Mutating a nanobody against a cyanobacterial cyclic nucleotide-binding protein

The surface the binder covers on this cyclic nucleotide-binding protein from Cyanobacteriota combines a helix near the start of the chain, a helical stretch near its end, and neighbouring strands and loops. All structures and binding outcomes here are predictions, with no measured affinities behind them.

The target sequence, possibly one domain of the protein: MLGPIQAIELLMTTPNHQTYSAGDKIFEIGSVGEVMYGVIEGAVDLWVEGQVVETISAGDVFGEGALVQNSHLRASTAVAKTDCRLALVDETHFKFLVQETPLFALEVIRSLSTRLRALKAA

The starting binder, a 124-residue nanobody: QVQLVESGGGLVQAGGSLRLSCAASGRTFSIIIMGWFRQAPGKEREFVAAIGWNSGNTYYADSVKGRFTISRDNAKNTVYLQMNSLKPEDTAVYYCAAVELRISLGLAGLIYYWGQGTQVTVSS

Folding the sequences together gives this model.
């Protein structure tokens, strides 16, 4: 359960942002993940078996599987397609955002639904 | 931009009460939580209380639980901190803080705002 000190520490922490140069590896398939990412600027390619399976653009999210799947494993390798700036969200921060603004959860669901629909139409 | 203005600080004797106010103005529609921090001379800023703007959930530091009450008036974009049973240890500058979630900056677009601070002095 998220307590008041932990909740406020999350609120007072400047959002954890990370910049990457084009070509930088963000995480590898099969590694343990502790955060998901939101793309603030730029784009990220998700790779499986030597092929790009998705490109994630600004305003969208990736890496959520490490937070929601029991294994916490990365299902792809993420590589910066362009110079990019990413927001990092860990499980505690994610739960707090869902608790305080369900809109955050709806935006994640919308992103995933949109991408699933695109795959079905292909 | 969001601007935060605190008021209600002052000098009070131990055991007394004060009510702090923090009025938010500007682009307030994306605020998700507001709260209070305090800083005594020579100490780090510490959390006091917060309220979820839409949820109404309240959060308190252990040191103020049962003595302080946070509340809100959404029509005025204002939060209040009722401070009862004040102790000399509560002496500090009290800062209002607000957090905005701006979806257009990505899903973790959290933006933080701070007020100027209001002095609370509790004499023994």
């Amino acid at each position: 359960m998220l307590g008041p000190i932990q909740a406020i520490e999350l609120l007072m922490t400047t959002p954890n942002h990370q910049t990457y140069s084009a070509g930088d590896k963000i995480f590898e398939i099969g590694s343990v993940g502790e955060v998901m990412y939101g793309v603030i600027e730029g784009a990220v390619d998700l790779w499986v078996e030597g092929q790009v399976v998705e490109t994630i653009s600004a305003g969208d999210v990736f890496g959520e599987g490490a937070l929601v799947q029991n294994s916490h494993l990365r299902a792809s390798t993420a590589v910066a397609k362009t110079d990019c700036r990413l927001a990092l969200v860990d499980e505690t921060h994610f739960k707090f955002l869902v608790q305080e603004t369900p809109l955050f959860a709806l935006e994640v669901i919308r992103s995933l639904s949109t991408r699933l629909r695109a795959l079905k139409a292909a | 931009q969001v601007q935060l203005v605190e008021s209600g600080g002052g000098l009070v004797q131990a055991g007394g009460s004060l009510r702090l106010s923090c009025a938010a103005s500007g682009r307030t529609f994306s605020i998700i939580i507001m709260g209070w921090f305090r800083q005594a001379p020579g100490k780090e800023r510490e959390f006091v209380a917060a309220i979820g703007w839409n949820s109404g959930n309240t959060y308190y530091a252990d040191s103020v639980k049962g003595r302080f009450t946070i509340s809100r008036d959404n029509a005025k974009n204002t939060v209040y901190l009722q401070m009862n049973s004040l102790k000399p240890e509560d002496t500090a500058v009290y800062y209002c803080a607000a957090v905005e979630l701006r979806i257009s900056l990505g899903l973790a677009g959290l933006i933080y705002y701070w007020g100027q601070g209001t002095q609370v002095t509790v004499s023994s």

Numbering is sequential along each chain, with no antibody scheme. All mutations are in the binder, and each mutant is made from and compared with the best design so far. At first that is the starting nanobody, which cannot be placed reliably on the target.

1. What happens with Ala50→Arg in CDR2 and Leu110→Pro in CDR3? Result: predicted affinity falls, and both mutations are dropped. Neither parent nor mutant has a dependable position on the target, so contacts cannot explain the difference.

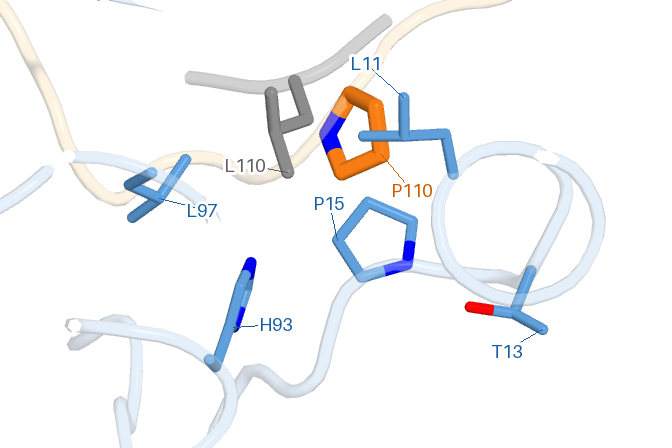
Leu110→Pro, with the old side chain gray, the new one orange, and target residues including Leu11, Pro15 and Leu97 blue. In every panel, a dashed line is a polar contact in that particular model; the discussion ignores those that don't recur across predictions.

2. What does Tyr112→Asn in CDR3 do? Result: the modelled interface improves, and this mutant becomes the best design so far. The binder now has a credible placement, with Asn112 hydrogen bonding to the backbone of the target's Leu11 and Met12 and resting against Met12. A short amide plausibly suits the exposed backbone where this helix ends.

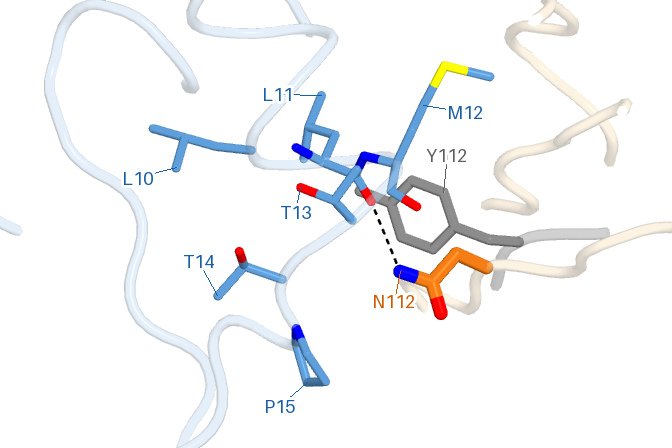
Tyr112→Asn with target residues Leu10 through Pro15.

3. How do Ala97→Ile and Leu101→Ile, both in CDR3, fare together? Result: computed binding holds about level, so neither is kept. Ile97 presses on the target's Met12, which alanine only grazed. Ile101 retains leucine's contact with the target's Phe104 and adds Thr101. Extra contact does not automatically bring a predicted gain.

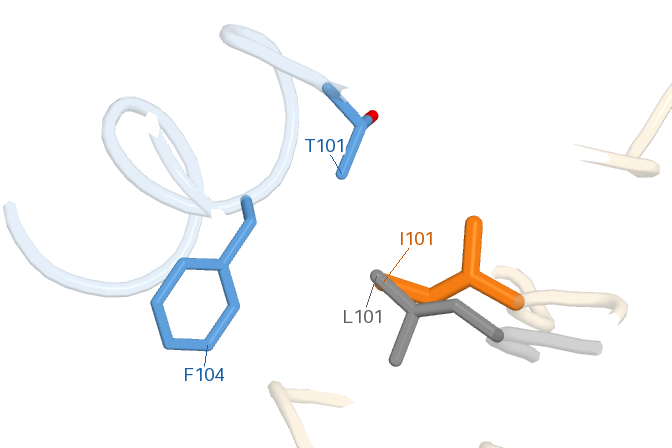
Leu101→Ile beside the target's Thr101 and Phe104.

4. What follows from Asn57→Arg in CDR2, with Val99→Leu and Ser104→Gly in CDR3? Result: predicted affinity rises, and all three are carried forward. Arg57 replaces a hydrogen bond to the target's Glu100 with a salt bridge and lies against its Gln99. Leu99 meets the target's Leu11 and Met12 as valine did, perhaps filling the space better. Gly104 skims the target's Glu107, whereas serine had no lasting contact. This mutant alone cannot apportion the credit.

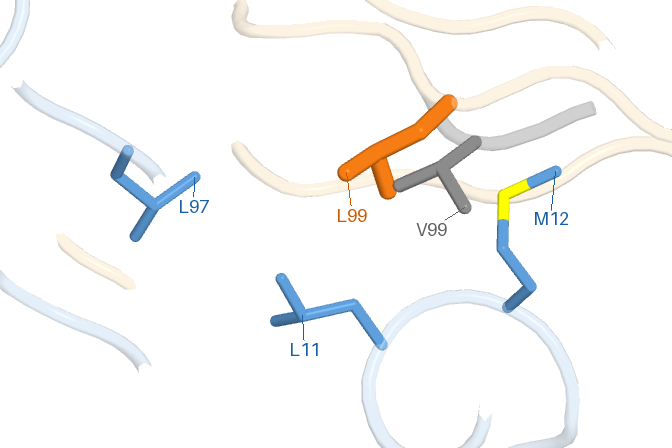
Val99→Leu with the target's Leu11, Met12 and Leu97.

5. What is the effect of Ala108→Phe in CDR3? Result: computed binding goes up, and Phe108 is kept. Alanine touched the target's Ile40, while the ring reaches Gly38, Gly59, Val61 and Ala87 in its strands, plus the helical Phe104. Those small target residues probably leave room for a broad hydrophobic group. The binder's Ile103 also gains the target's Phe104, while Leu107 loses that contact and the one with Val61. Arg57's salt bridge disappears too, yet the balance is favorable.

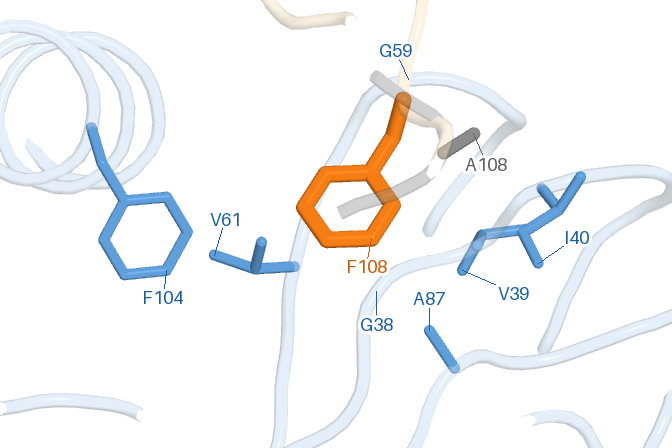
Ala108→Phe among target residues including Gly38, Ile40, Gly59, Val61, Ala87 and Phe104.

6. How does Asn112→Tyr behave in this background? Result: the modelled interface deteriorates, so asparagine stays. Tyrosine hydrogen bonds to the target backbone at Leu11 and Thr14 instead of Leu11 and Met12, and leans on both Leu11 and Met12. The binder's Ile33 meanwhile loses Met12. Together with mutant 2, this suggests that the compact amide fits the helix end better than a bulky ring.

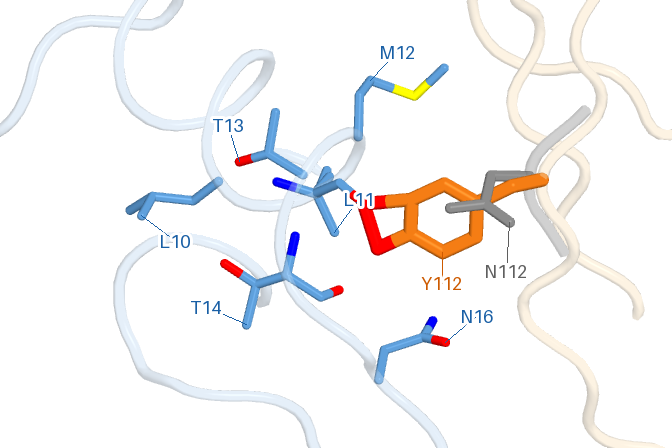
Asn112→Tyr near the target's Leu11, Met12, Thr13 and Thr14.

7. What do Asn54→Ile and Ser55→Thr in CDR2 bring? Result: predicted affinity rises, and the pair joins the best design so far. Ile54 brushes the target's Glu100 and Thr101, where asparagine made no consistent contact. Thr55 preserves serine's hydrogen bond to Glu100 and also nestles against that residue, presumably helped by its extra methyl group. Either mutation, or both, could be responsible.

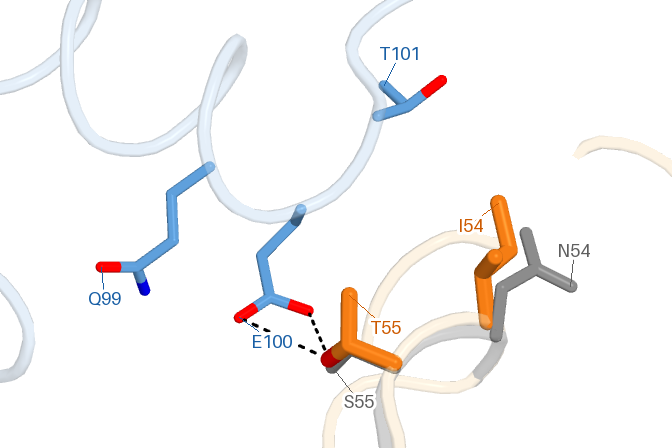
Ser55→Thr and Asn54→Ile with the target's Gln99, Glu100 and Thr101.

8. What comes of Ile33→Leu in CDR1? Result: computed binding is essentially unchanged, and isoleucine remains. Leucine keeps the target's Ile8 and Phe96 but gives up Met12. This hydrophobic patch apparently accepts either shape, and the Met12 contact from this position seems dispensable.

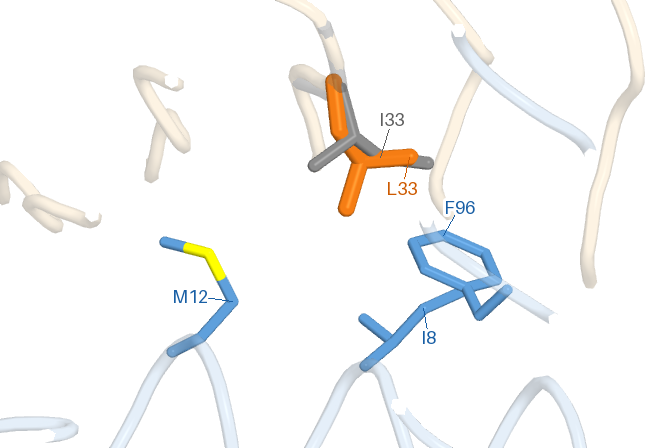
Ile33→Leu facing the target's Ile8, Met12 and Phe96.

9. What about Leu110→Ile in CDR3? Result: the modelled interface is about as good as before, and the mutation is set aside. Isoleucine holds the target's Asn16 but loses Leu97. Elsewhere, the binder's Ile33 trades the target's Ile8 and Met12 for Glu100, and its Ala50 loses Ile8. The interface seems able to absorb this rearrangement.

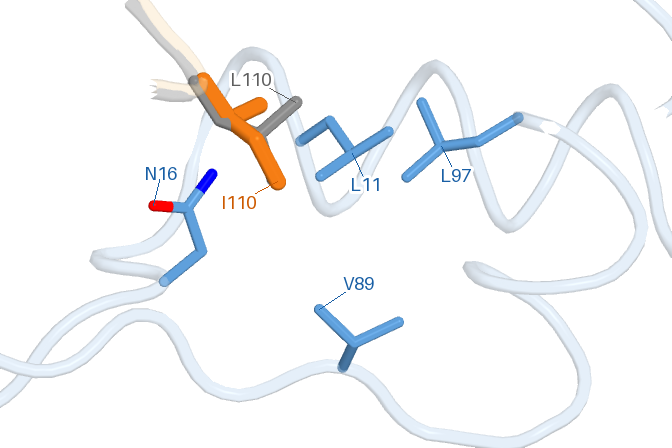
Leu110→Ile with the target's Leu11, Asn16, Val89 and Leu97.

10. Where does Leu99→Ile in CDR3 lead? Result: predicted affinity stays much the same, so Leu99 is retained. Isoleucine adds the target's Ile8 to Leu11 and Met12. The binder's Phe37, Tyr59 and Ile33 gain the target's Ile8, Ile5 and Glu100, respectively. However, Ala50 loses Ile8, and both Ile33's contact and Asn112's backbone hydrogen bond with Met12 vanish. Gains and losses may simply cancel.

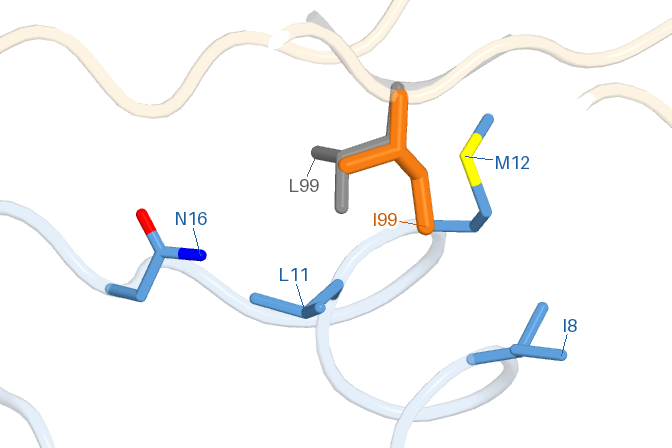
Leu99→Ile beside the target's Ile8, Leu11, Met12 and Asn16.

11. What happens when CDR2 takes Gly52→Ser, Thr55→Ser and Tyr59→Leu? Result: computed binding goes down sharply, and all three are discarded. The binder sits differently on the target. Tyr59 had covered the target's Pro4, Ile8 and Phe96 while hydrogen bonding to Gln99 and Glu100; leucine reaches only His93 and Phe96. Ser52 bonds to and rests against Glu100, which glycine scarcely met, and Ser55 keeps the Glu100 hydrogen bond without threonine's packing. Losing tyrosine's ring and hydroxyl is a likely cause, though it is not tested alone.

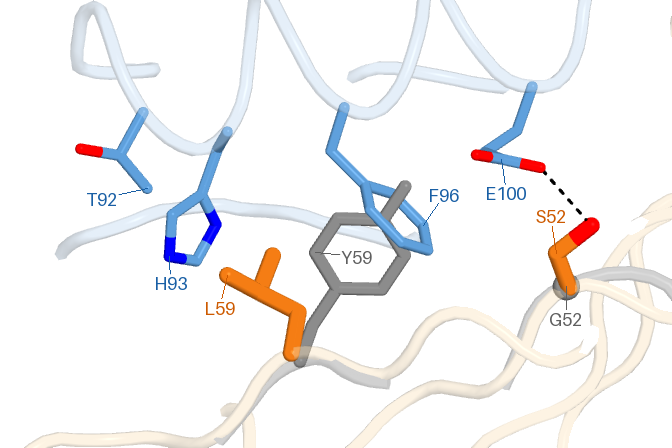
Tyr59→Leu and Gly52→Ser, with the old binder laid onto the new pose, near the target's Thr92, His93, Phe96 and Glu100.

12. How does CDR3 respond to Ala97→Gly, Gly109→Ala and Leu110→Ile? Result: little changes in predicted affinity, and none is kept. Gly97 has only a faint contact with the target's Met12, position 109 has no stable partner either way, and Ile110 again keeps Asn16 without Leu97. Asn112's bond to the Met12 backbone is lost, as in mutant 10, so that bond appears not to be essential.

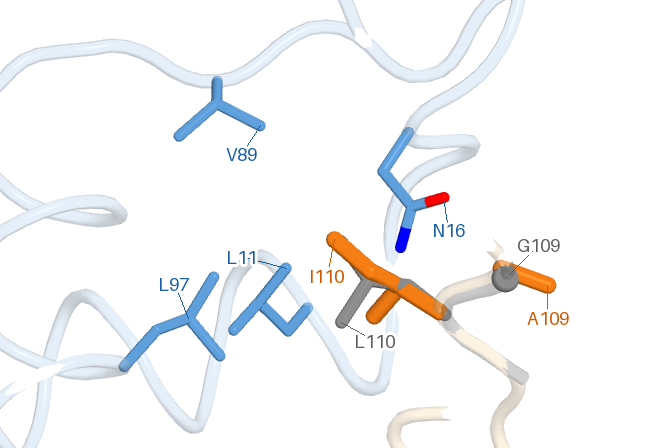
Leu110→Ile and Gly109→Ala with the target's Leu11, Asn16, Val89 and Leu97.

13. What does Arg57→Ser in CDR2 do? Result: the modelled interface deteriorates, and arginine stays. Serine gives up the target's Gln99 and only just reaches Glu100. Farther off, the binder's Leu110 backbone gains a hydrogen bond to the target's His17, while Asn112 loses its bond to the Thr14 backbone. Arginine's length probably helps, and its charge may still suit the nearby Glu100 even without a salt bridge.

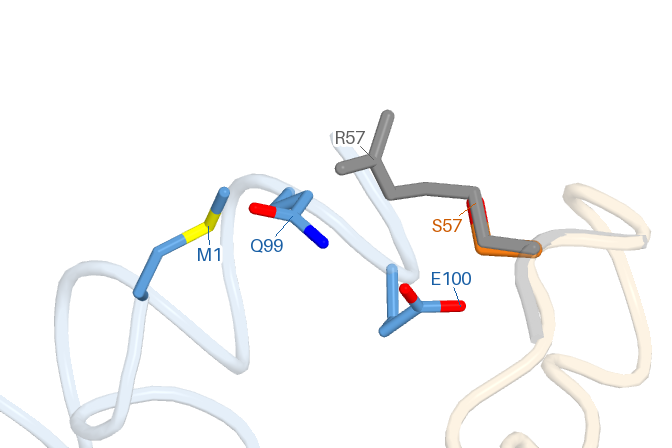
Arg57→Ser near the target's Met1, Gln99 and Glu100.

14. What is the effect of Leu99→Val alone? Result: predicted affinity falls, so leucine is kept. Both side chains meet the target's Leu11 and Met12, while the binder's Leu110 shifts from the target's Leu97 to Leu11. The contacts explain little, but since isoleucine is tolerated here, valine may simply be too small. This supports a role for Val99→Leu in mutant 4.

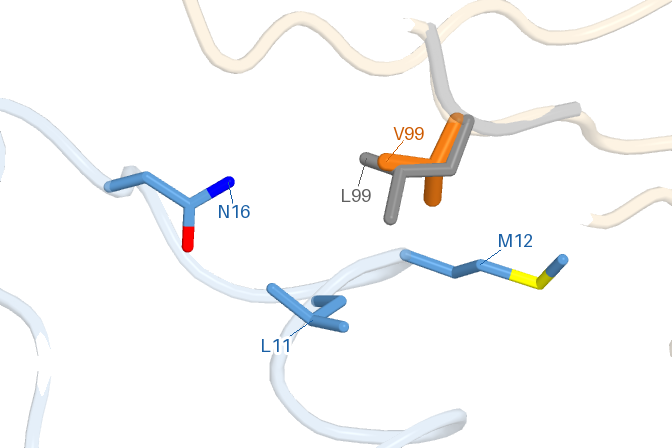
Leu99→Val with the target's Leu11, Met12 and Asn16.

15. How do Ile33→Ala in CDR1 and Asn112→Lys in CDR3 fare? Result: the modelled interface deteriorates markedly, and neither is adopted. Ala33 loses the target's Ile8 and Met12 and hardly reaches Phe96. Lys112, like tyrosine earlier, bonds to the backbone of Leu11 and Thr14 but not Met12. The binder's Phe37, Leu99 and Leu110 also lose the target's Glu9, Met12 and Leu97, respectively, though Tyr59 gains Ile5. A gap at position 33 and an overlong side chain at 112 could each contribute.

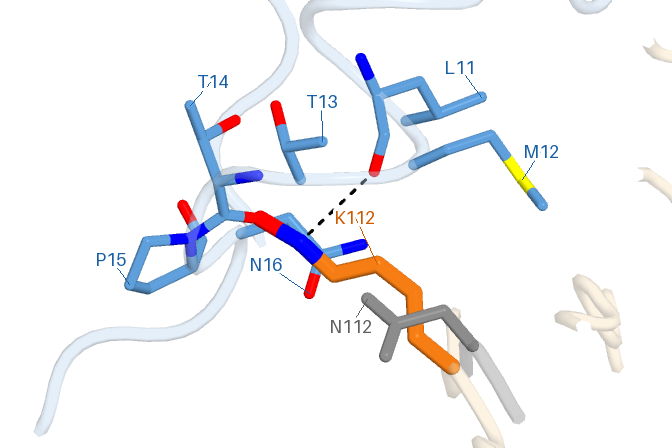
Asn112→Lys alongside target residues Leu11 through Asn16.

16. What comes of Leu99→Ile, Gly104→Tyr and Gly106→Ser, all in CDR3? Result: computed binding goes down, and the mutations are left out. Ile99 again adds the target's Ile8. Tyr104 only grazes the target's Leu103 and Glu107, and Ser106, like glycine, just skims Ala58 and Gly59. Among other shifts, the binder's Phe108 loses the target's Val61. Because Leu99→Ile alone is neutral, suspicion falls on replacing the glycines, which may let the loop bend into place.

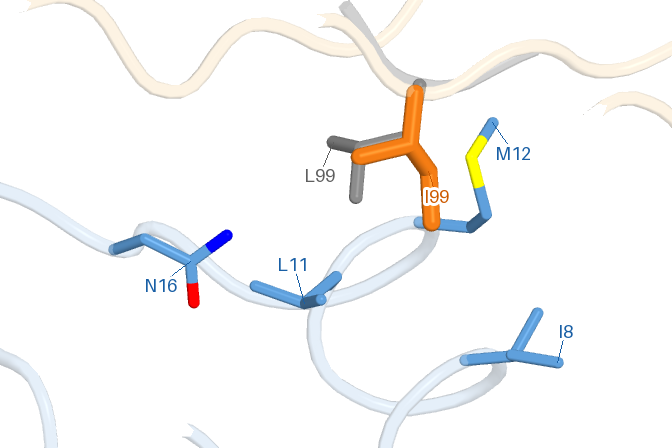
Leu99→Ile with the target's Ile8, Leu11, Met12 and Asn16.

The best design overall is mutant 7, carrying Asn54→Ile, Ser55→Thr, Asn57→Arg, Val99→Leu, Ser104→Gly, Ala108→Phe and Tyr112→Asn. Its predicted binding is far better than the starting nanobody's, although the modelled interface is only moderately certain.

Its sequence: QVQLVESGGGLVQAGGSLRLSCAASGRTFSIIIMGWFRQAPGKEREFVAAIGWITGRTYYADSVKGRFTISRDNAKNTVYLQMNSLKPEDTAVYYCAALELRIGLGLFGLINYWGQGTQVTVSS

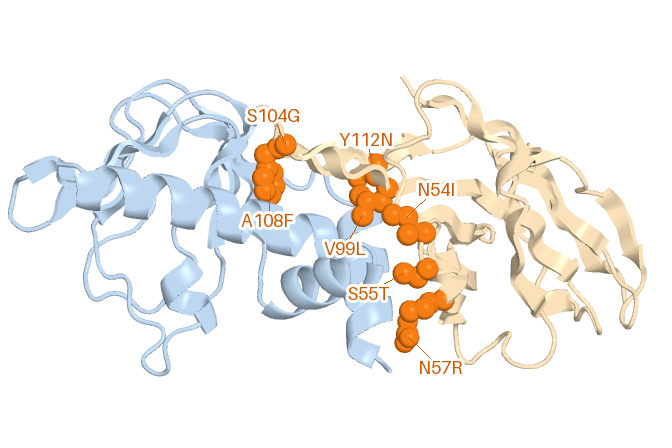
The whole final complex, with the target pale blue, the binder pale orange, and side chains that differ from the start as orange spheres.

What does this target want from a binder? The predictions favor hydrophobic cover for its first helix, especially Ile8, Leu11 and Met12. The binder supplies this with leucine or isoleucine at 33 and 99, supported by framework residues Phe37, Phe47 and Trp114, which are never varied here. At the end of that helix, the models prefer a compact asparagine at binder position 112, hydrogen bonding to the target backbone.

They also favor an aromatic ring at binder position 108, spanning the target's Gly38, Val61, Ala87 and Phe104, with the binder's Leu101 and Ile103 also against Phe104. Around the target's Gln99 and Glu100, they favor a long arginine at binder position 57 and, on evidence from combined mutations only, Thr55, Ile54 and Tyr59. Binder positions 97 and 110 seem to tolerate modest changes.

The predictions argue against tyrosine at binder position 112, valine at 99 and serine at 57. Less certainly, they discourage alanine at 33, lysine at 112, removing Tyr59, and replacing the glycines at 104 and 106 together.